Mutational analysis of a minibinder against a DUF952 protein

The target was a DUF952 domain-containing protein from Planctomycetota. Its site was formed mainly by loops and helical segments, with a hydrophobic patch bordered by polar and charged residues. All structures and outcomes described here were computed by a prediction model rather than measured, and real binding may differ.

Target sequence: MPCAFLLIEPSVWESFKGELYYPPNYDSEGFIHLSYNHQLTWAANKFYAKAEGVLALEINLDALGPFVQEEPASSMGLFPHLHCGLPVKTIVTVHQGSRNAEGQWVFESV

Starting binder sequence: SNIYNMTLAELQADTRNKKTVLGLNKDMLVIFKKLGGSAKKIPKTLKKMIPEYKRAIAALEVRVAELQ

Predicted structure:
């Protein structure tokens, strides 16, 4: 069963309060960038390489299915884009990223 | 066709998953209706999903009962 994840810095997530999350670039782009399981590590290391921490919010994709569009991307295939705010109740699990010996993000609990 | 090709364990797992999604969609409907605005299609879509999930759950429960 495919899962989708939102990548977010711990400080941003811990400061958020509310029922519906919109990342900072939502107003300009009109959607939320998600990652499938096989895309997660790639995306974390591409966009969060120098971050002090990263979380992967695992999302119940079936509950959001009609609001997700898959968009082409480079070599990693189609990425899920969520065309609404992220309801906090659809978050199943919060996964904490860790650095491996090479300094790359990995998610051991995924 | 598809529910008649599933094992009892698969039917029970699908039933649990669909009940979870139904509950989430009902909660989402409340959240998005309160916010209103330009996202009016979100509540409309959710209002269509909810009865579809209810019907699918009912069919699954009948099939589970037949196999027990």
């Amino acid at each position: 069963m495919p899962c989708a994840f939102l990548l977010i810095e711990p400080s941003v997530w811990e400061s958020f309060k509310g029922e519906l999350y919109y990342p900072p670039n939502y107003d300009s782009e009109g959607f939320i960038h998600l990652s499938y399981n096989h895309q997660l590590t790639w995306a974390a290391n591409k966009f969060y390489a120098k971050a002090e921490g990263v979380l992967a919010l695992e999302i119940n994709l079936d509950a959001l299915g009609p609001f997700v569009q898959e968009e082409p991307a480079s070599s990693m295939g189609l990425f899920p884009h969520l065309h609404c705010g992220l309801p906090v109740k659809t978050i199943v699990t919060v996964h904490q990223g860790s650095r491996n010996a090479e300094g790359q993000w990995v998610f051991e609990s995924v | 066709s598809n529910i008649y090709n599933m094992t009892l364990a698969e039917l029970q797992a699908d039933t649990r998953n669909k009940k979870t999604v139904l509950g989430l969609n009902k909660d989402m409907l409340v959240i998005f209706k309160k916010l209103g605005g330009s996202a009016k299609k979100i509540p409309k879509t959710l209002k269509k999903m909810i009865p579809e999930y209810k019907r699918a759950i009912a069919a699954l429960e009948v099939r589970v009962a037949e196999l027990q």

The starting design was a 68-residue minibinder that met the site with two helices. On the first, Met28 and Phe32 covered a patch including the target's Leu20, Leu64, Cys84 and Pro87, while Asn17, Asp27 and Lys34 paired with the target's Asp62, Lys89 and Glu19, respectively. The second helix lay over the target's Pro66 and Phe67. Each candidate was made from, and compared with, the best design so far, termed the baseline.

The first candidate, D27W+F32Y, had a much lower predicted affinity. The binder's Trp27 exchanged a salt bridge to the target's Lys89 for packing against Glu19, Pro87 and Lys89. Its Tyr32 left the target's Cys84 and Pro87 and hydrogen-bonded to Tyr22 and the Gly85 backbone. The binder also shifted, losing the bond from its Asn17 to the target's Asp62, so accommodating the larger side chains may have disturbed the wider interface.

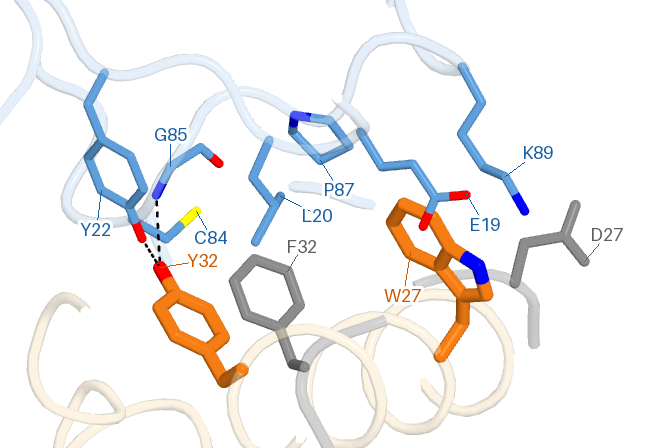
D27W and F32Y, with old side chains in gray and new ones in orange, beside target residues in blue, including Tyr22, Gly85 and Lys89. Here and below, any dashes link polar atoms that lie close in one sampled model; only those that persist from model to model count as bonds in the text.

L24D+F32I was predicted to be severely damaging, and the binder could not be placed reliably. Its Leu24 had rested against the target's Asn60, Ala63 and Lys89, and its Phe32 against Leu20, Cys84 and Pro87. Burying a charge or losing the broad aromatic ring could each have been responsible.

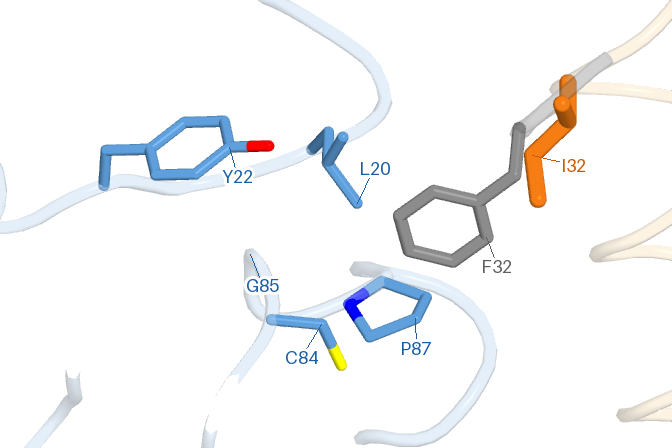
F32I overlaid on the baseline pose, near the target's Leu20, Cys84 and Pro87.

With N25Q, predicted affinity was higher, and this candidate became the baseline. The binder's Asn25 had hydrogen-bonded to the backbone of the target's Ala63, whereas the longer glutamine had no persistent partner. Elsewhere, binder Leu24 reached target Thr90 and binder Thr45 left target Pro66. These changes did not readily explain the gain.

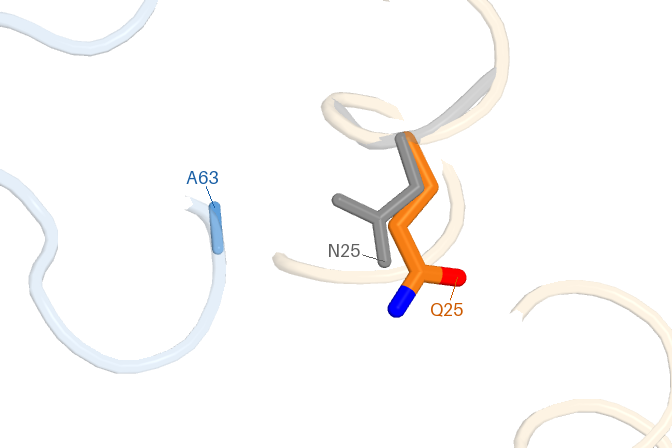
N25Q beside the target's Ala63.

I31L+F32M was expected to hurt greatly and gave no dependable model of the complex. Both original first-helix residues had touched the target's Leu20, with the phenylalanine also covering Cys84 and Pro87. Since the replacements were still hydrophobic, this patch probably depended on side-chain shape as well.

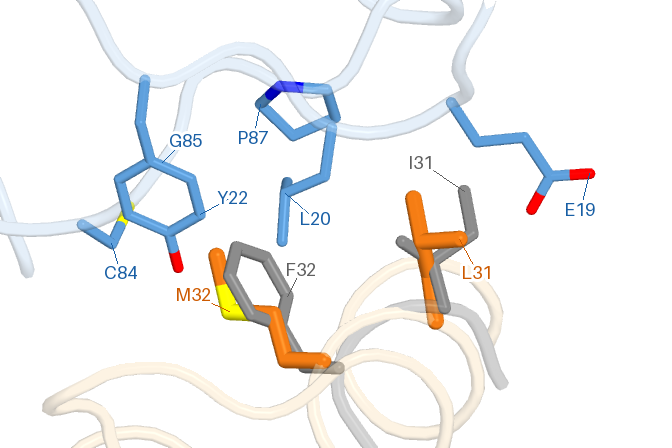
I31L and F32M near the target's Glu19, Leu20, Cys84 and Pro87.

Predicted affinity was also far lower for V21I+G37P+T45I, whose position on the target was uncertain. The binder's Val21 had met the target's Asp62 and Ala63, and its Thr45 had met Phe67. Gly37, in the binder's connecting loop, had no lasting contact. Either added bulk at the interface or a loop constrained by proline might have caused the loss.

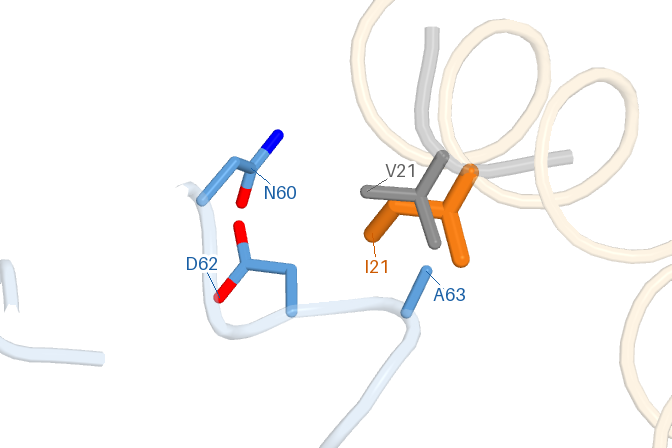
V21I beside the target's Asn60, Asp62 and Ala63.

The combination G36N+I42R+T45I was predicted to be highly damaging. On the binder's second helix, Ile42 had covered the target's Phe67 and Cys84; arginine instead reached the target's Tyr22 and Tyr26 and formed a salt bridge with the target's own Asp27. The binder moved, its residue 45 passing from Phe67 to Cys84, while its loop residue 36 remained unengaged. The new charge pair apparently did not compensate for the rearranged hydrophobic packing.

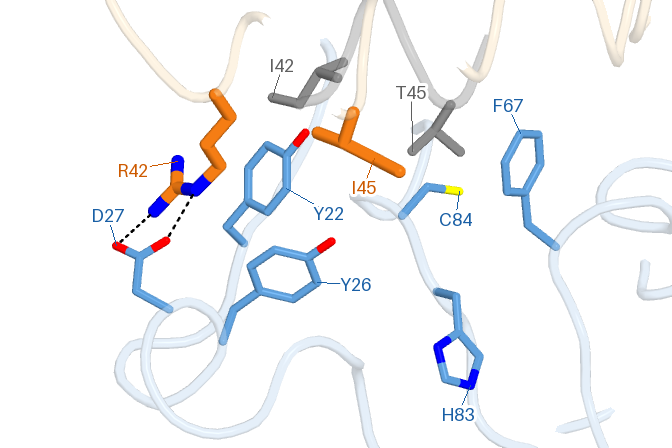
I42R and T45I, with the earlier binder overlaid on the new pose, near the target's Tyr22, Tyr26, Asp27, Phe67 and Cys84.

A9E+P43V was predicted to be advantageous and was carried forward. Neither position engaged the target consistently before or after, although the binder's Ile31 gained contact with the target's Glu19. Removing proline may have steadied the second helix, but any such effect could not be separated from that of the glutamate on the first.

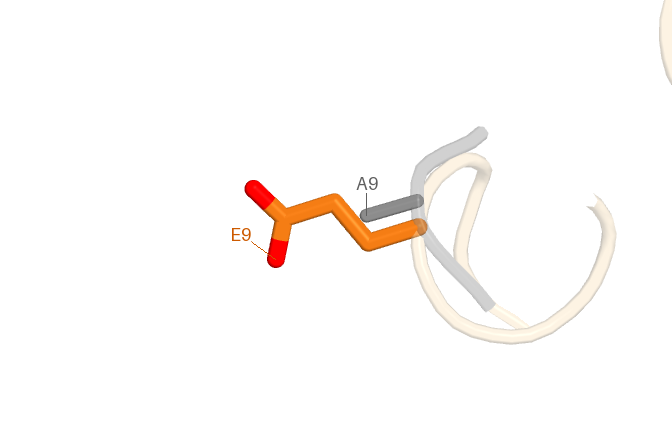
A9E on the binder, with no target residue close enough to be drawn.

For M28V+F32Y, predicted affinity was lower. The binder's Met28 had spanned the target's Leu64, Phe67, Pro87 and Thr90, of which the shorter valine reached only Pro87. Its Tyr32 again bonded to the target's Gly85 backbone while leaving Cys84 and Pro87, and its Asn17 lost the bond to Asp62. Reduced coverage of the hydrophobic patch was a plausible cause.

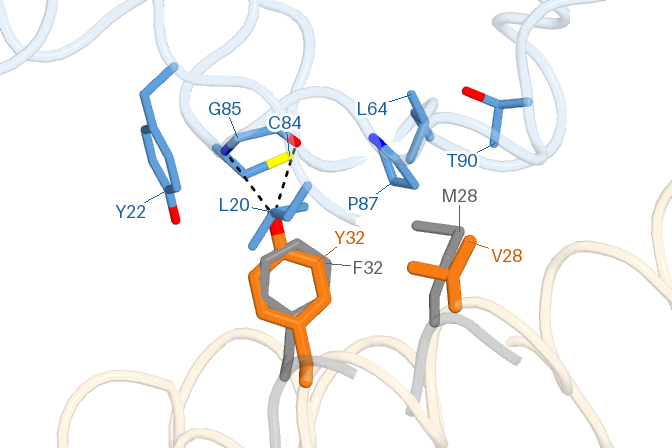
M28V and F32Y near the target's Leu20, Leu64, Gly85, Pro87 and Thr90.

N17Y+D27A was expected to hurt badly, and no reliable placement emerged. The mutations removed the binder side chains that had hydrogen-bonded to the target's Asp62 and formed a salt bridge with Lys89. These polar links may have helped orient the first helix, although their separate contributions were unresolved.

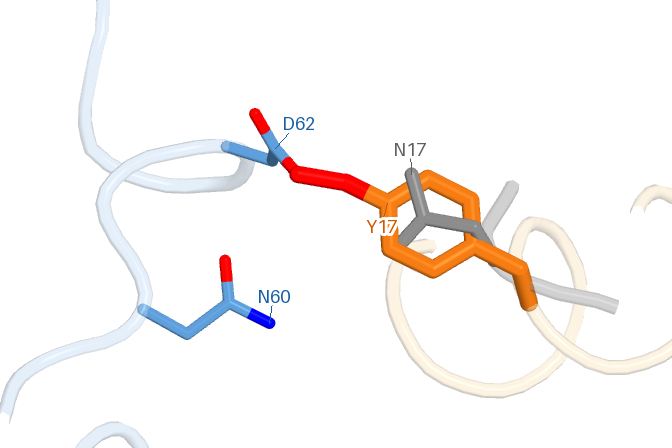
N17Y beside the target's Asn60 and Asp62.

On its own, V21I gave a far lower predicted affinity. Isoleucine kept valine's contact with the target's Asp62 but lost Ala63, and the binder's Asn17, a helical turn away, no longer bonded to Asp62. This suggested a close fit with little room for even one additional carbon.

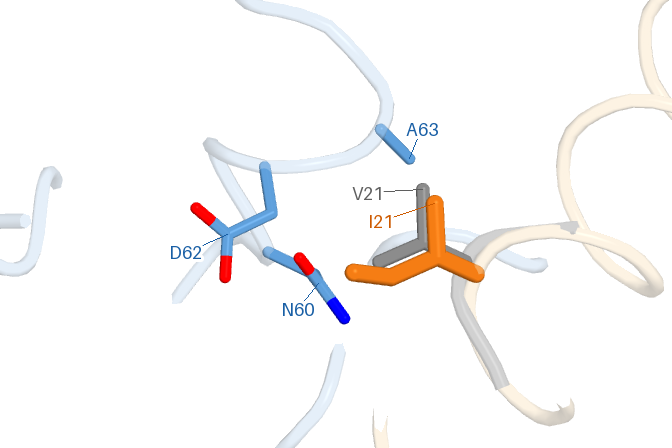
V21I with the target's Asn60, Asp62 and Ala63.

V21L+L46F was likewise predicted to be very damaging. The binder's Leu21 still touched the target's Asp62 and Ala63, and its Phe46 still touched Phe67. However, the bond from its Asn17 disappeared again, and its Leu24 withdrew from the target's Asn60 and Thr90. This fitted the idea of crowding at position 21, though the larger residue 46 may have contributed.

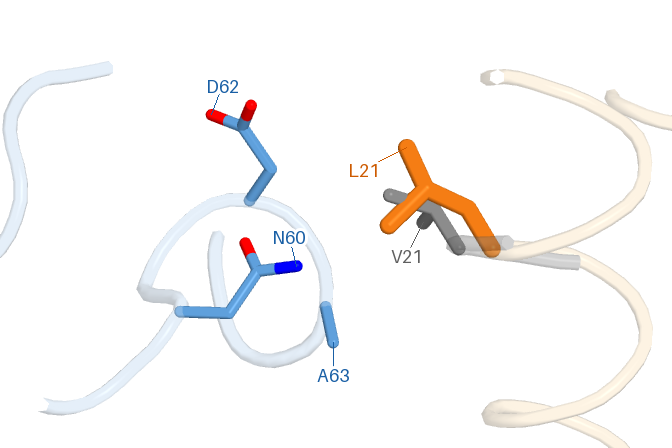
V21L beside the target's Asn60, Asp62 and Ala63.

The single mutation M28H lowered predicted affinity sharply and left the binding arrangement unresolved. Methionine had extended across the target's Leu64, Phe67, Pro87 and Thr90. A rigid, polar imidazole ring was probably a poor substitute for a flexible nonpolar chain on this largely hydrophobic surface.

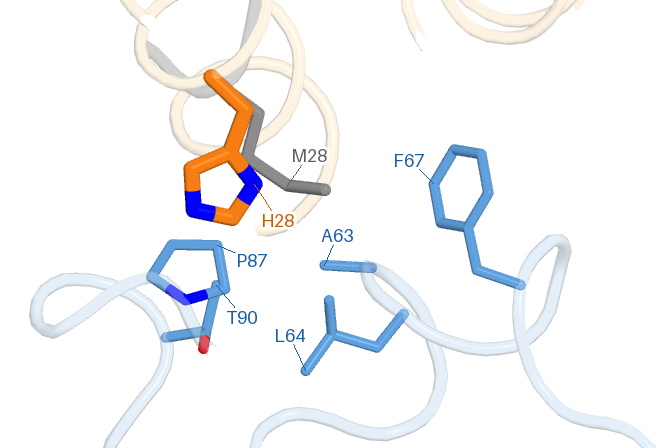
M28H overlaid on the baseline pose, near the target's Leu64, Phe67, Pro87 and Thr90.

D27W alone was predicted to be tolerated, with essentially no change, and was not retained. Tryptophan replaced the salt bridge to the target's Lys89 with packing against Glu19, Pro87 and Lys89, while the binder's Met28 gained the target's Ala63 but left Leu64, Phe67 and Thr90. The gains and losses seemed to balance. This pointed to F32Y as the likelier liability in the first candidate, although the baseline had since changed.

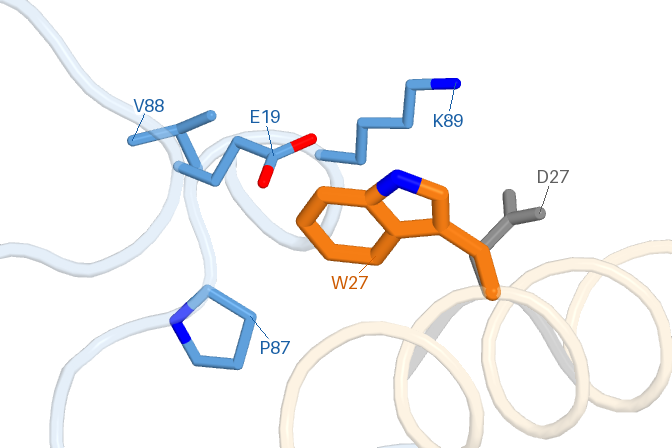
D27W near the target's Glu19, Pro87, Val88 and Lys89.

Much lower predicted affinity followed T20K+T45I. Binder residue 20 only grazed the target's Asn60 in either form, and Ile45 added the target's Pro66 to the existing Phe67 contact. Meanwhile, binder Leu24 lost target Asn60 and binder Met28 lost target Thr90. These modest changes did not clearly account for so large a decline.

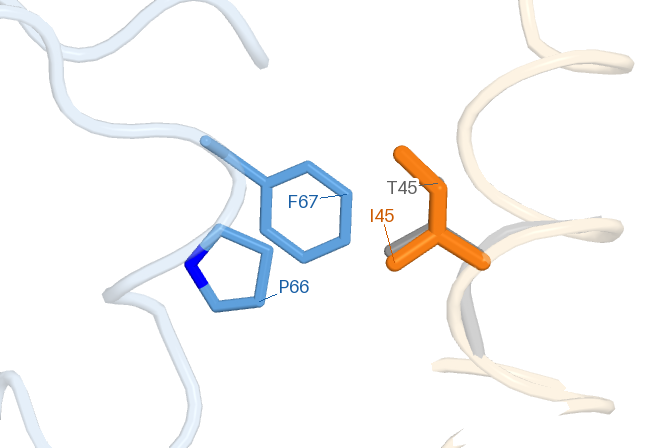
T45I beside the target's Pro66 and Phe67.

N17Y+K34S was expected to hurt. Where asparagine had bonded only to the target's Asp62, the binder's Tyr17 bonded to Asn60 and Asp62 and lay against Met1 and Asp62. At the other end of the helix, serine lost Lys34's salt bridge to the target's Glu19, and the binder's Leu35 left the target's Leu20. Those losses may have outweighed the tyrosine's added contacts.

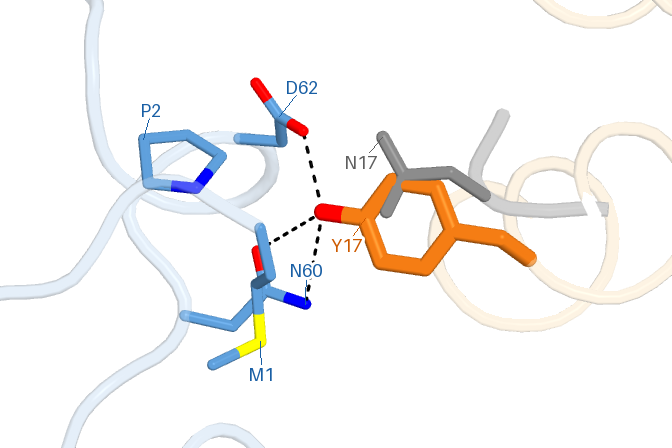
N17Y near the target's Met1, Pro2, Asn60 and Asp62.

Predicted affinity was about the same with R55A, so the baseline stood. Neither arginine nor alanine at this second-helix position made a sustained contact with the target, consistent with a residue outside the interface.

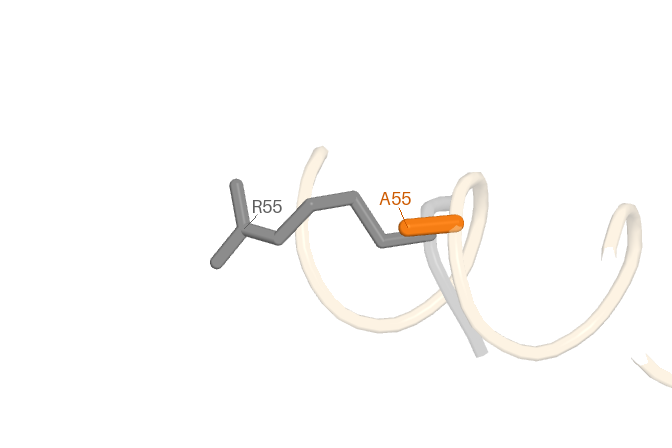
R55A on the binder, with no target residue near enough to appear.

N17Y+K34S+P51A was expected to help and became the baseline. The binder's Tyr17 again engaged the target's Met1, Asn60 and Asp62, and the salt bridge to Glu19 was again absent. Only P51A distinguished this candidate from N17Y+K34S, so it made the difference in this setting, despite having no regular target contact itself. Replacing proline may have let the second helix settle, since the binder's nearby Met49 now reached the target's Leu64 and Phe67. On the first helix, Gln25 gained the target's Ala63, while Leu24 and Met28 gave up some packing.

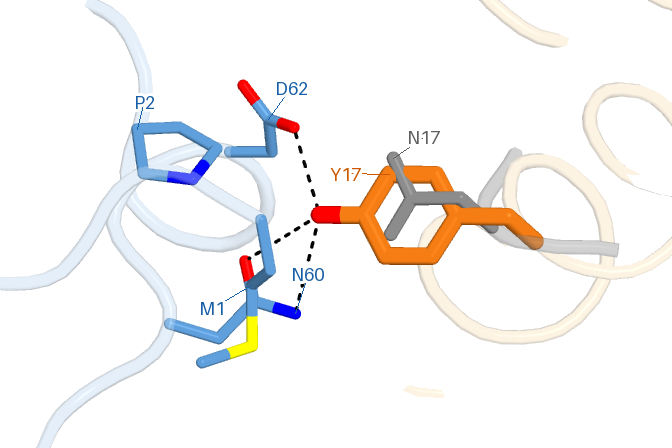
N17Y with the target's Met1, Pro2, Asn60 and Asp62.

This candidate was the best design overall. It carried A9E+N17Y+N25Q+K34S+P43V+P51A, had a confidently modelled interface, and showed a far higher predicted affinity than the starting binder.

Final binder sequence: SNIYNMTLEELQADTRYKKTVLGLQKDMLVIFKSLGGSAKKIVKTLKKMIAEYKRAIAALEVRVAELQ

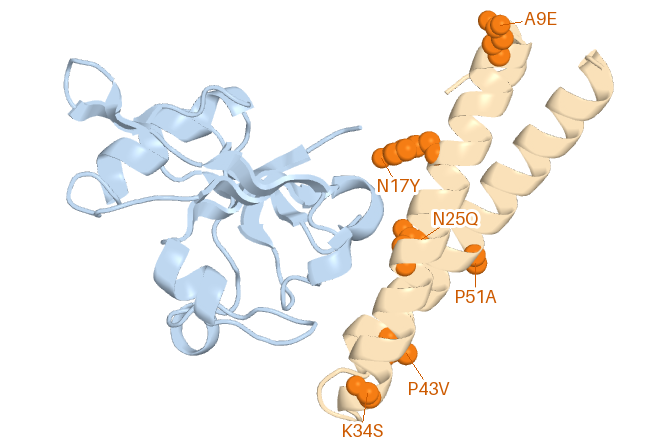
The final complex, with the target in pale blue, the binder in pale orange and side chains that differ from the start as orange spheres.

Taken together, the predictions favored a binder with a closely fitted hydrophobic face. On its first helix, this meant a small valine at 21 against the target's Asp62 and Ala63, leucine at 24 against Ala63 and Lys89, a flexible methionine at 28 over Pro87, and isoleucine at 31 and phenylalanine at 32 around Leu20. On its second helix, Ile42, Thr45, Leu46 and Met49 gathered around the target's Phe67. At the rim, the favored designs had a hydrogen-bonding asparagine or tyrosine at binder position 17 facing the target's Asp62. Binder position 27 accepted aspartate or tryptophan beside the target's Lys89, and the best design did without the salt bridge from position 34.

The predictions most clearly disfavored isoleucine at 21 and histidine at 28. Candidates that replaced the binder's Phe32, shortened Met28, placed a charge at 24 or 42, or carried V21L or T45I also fared poorly, though always alongside other mutations. New contacts were not enough in themselves. The predictions favored keeping the hydrophobic side chains and adjusting the residues around them, including replacing prolines in the second helix, plausibly because a more regular helix presented that face better.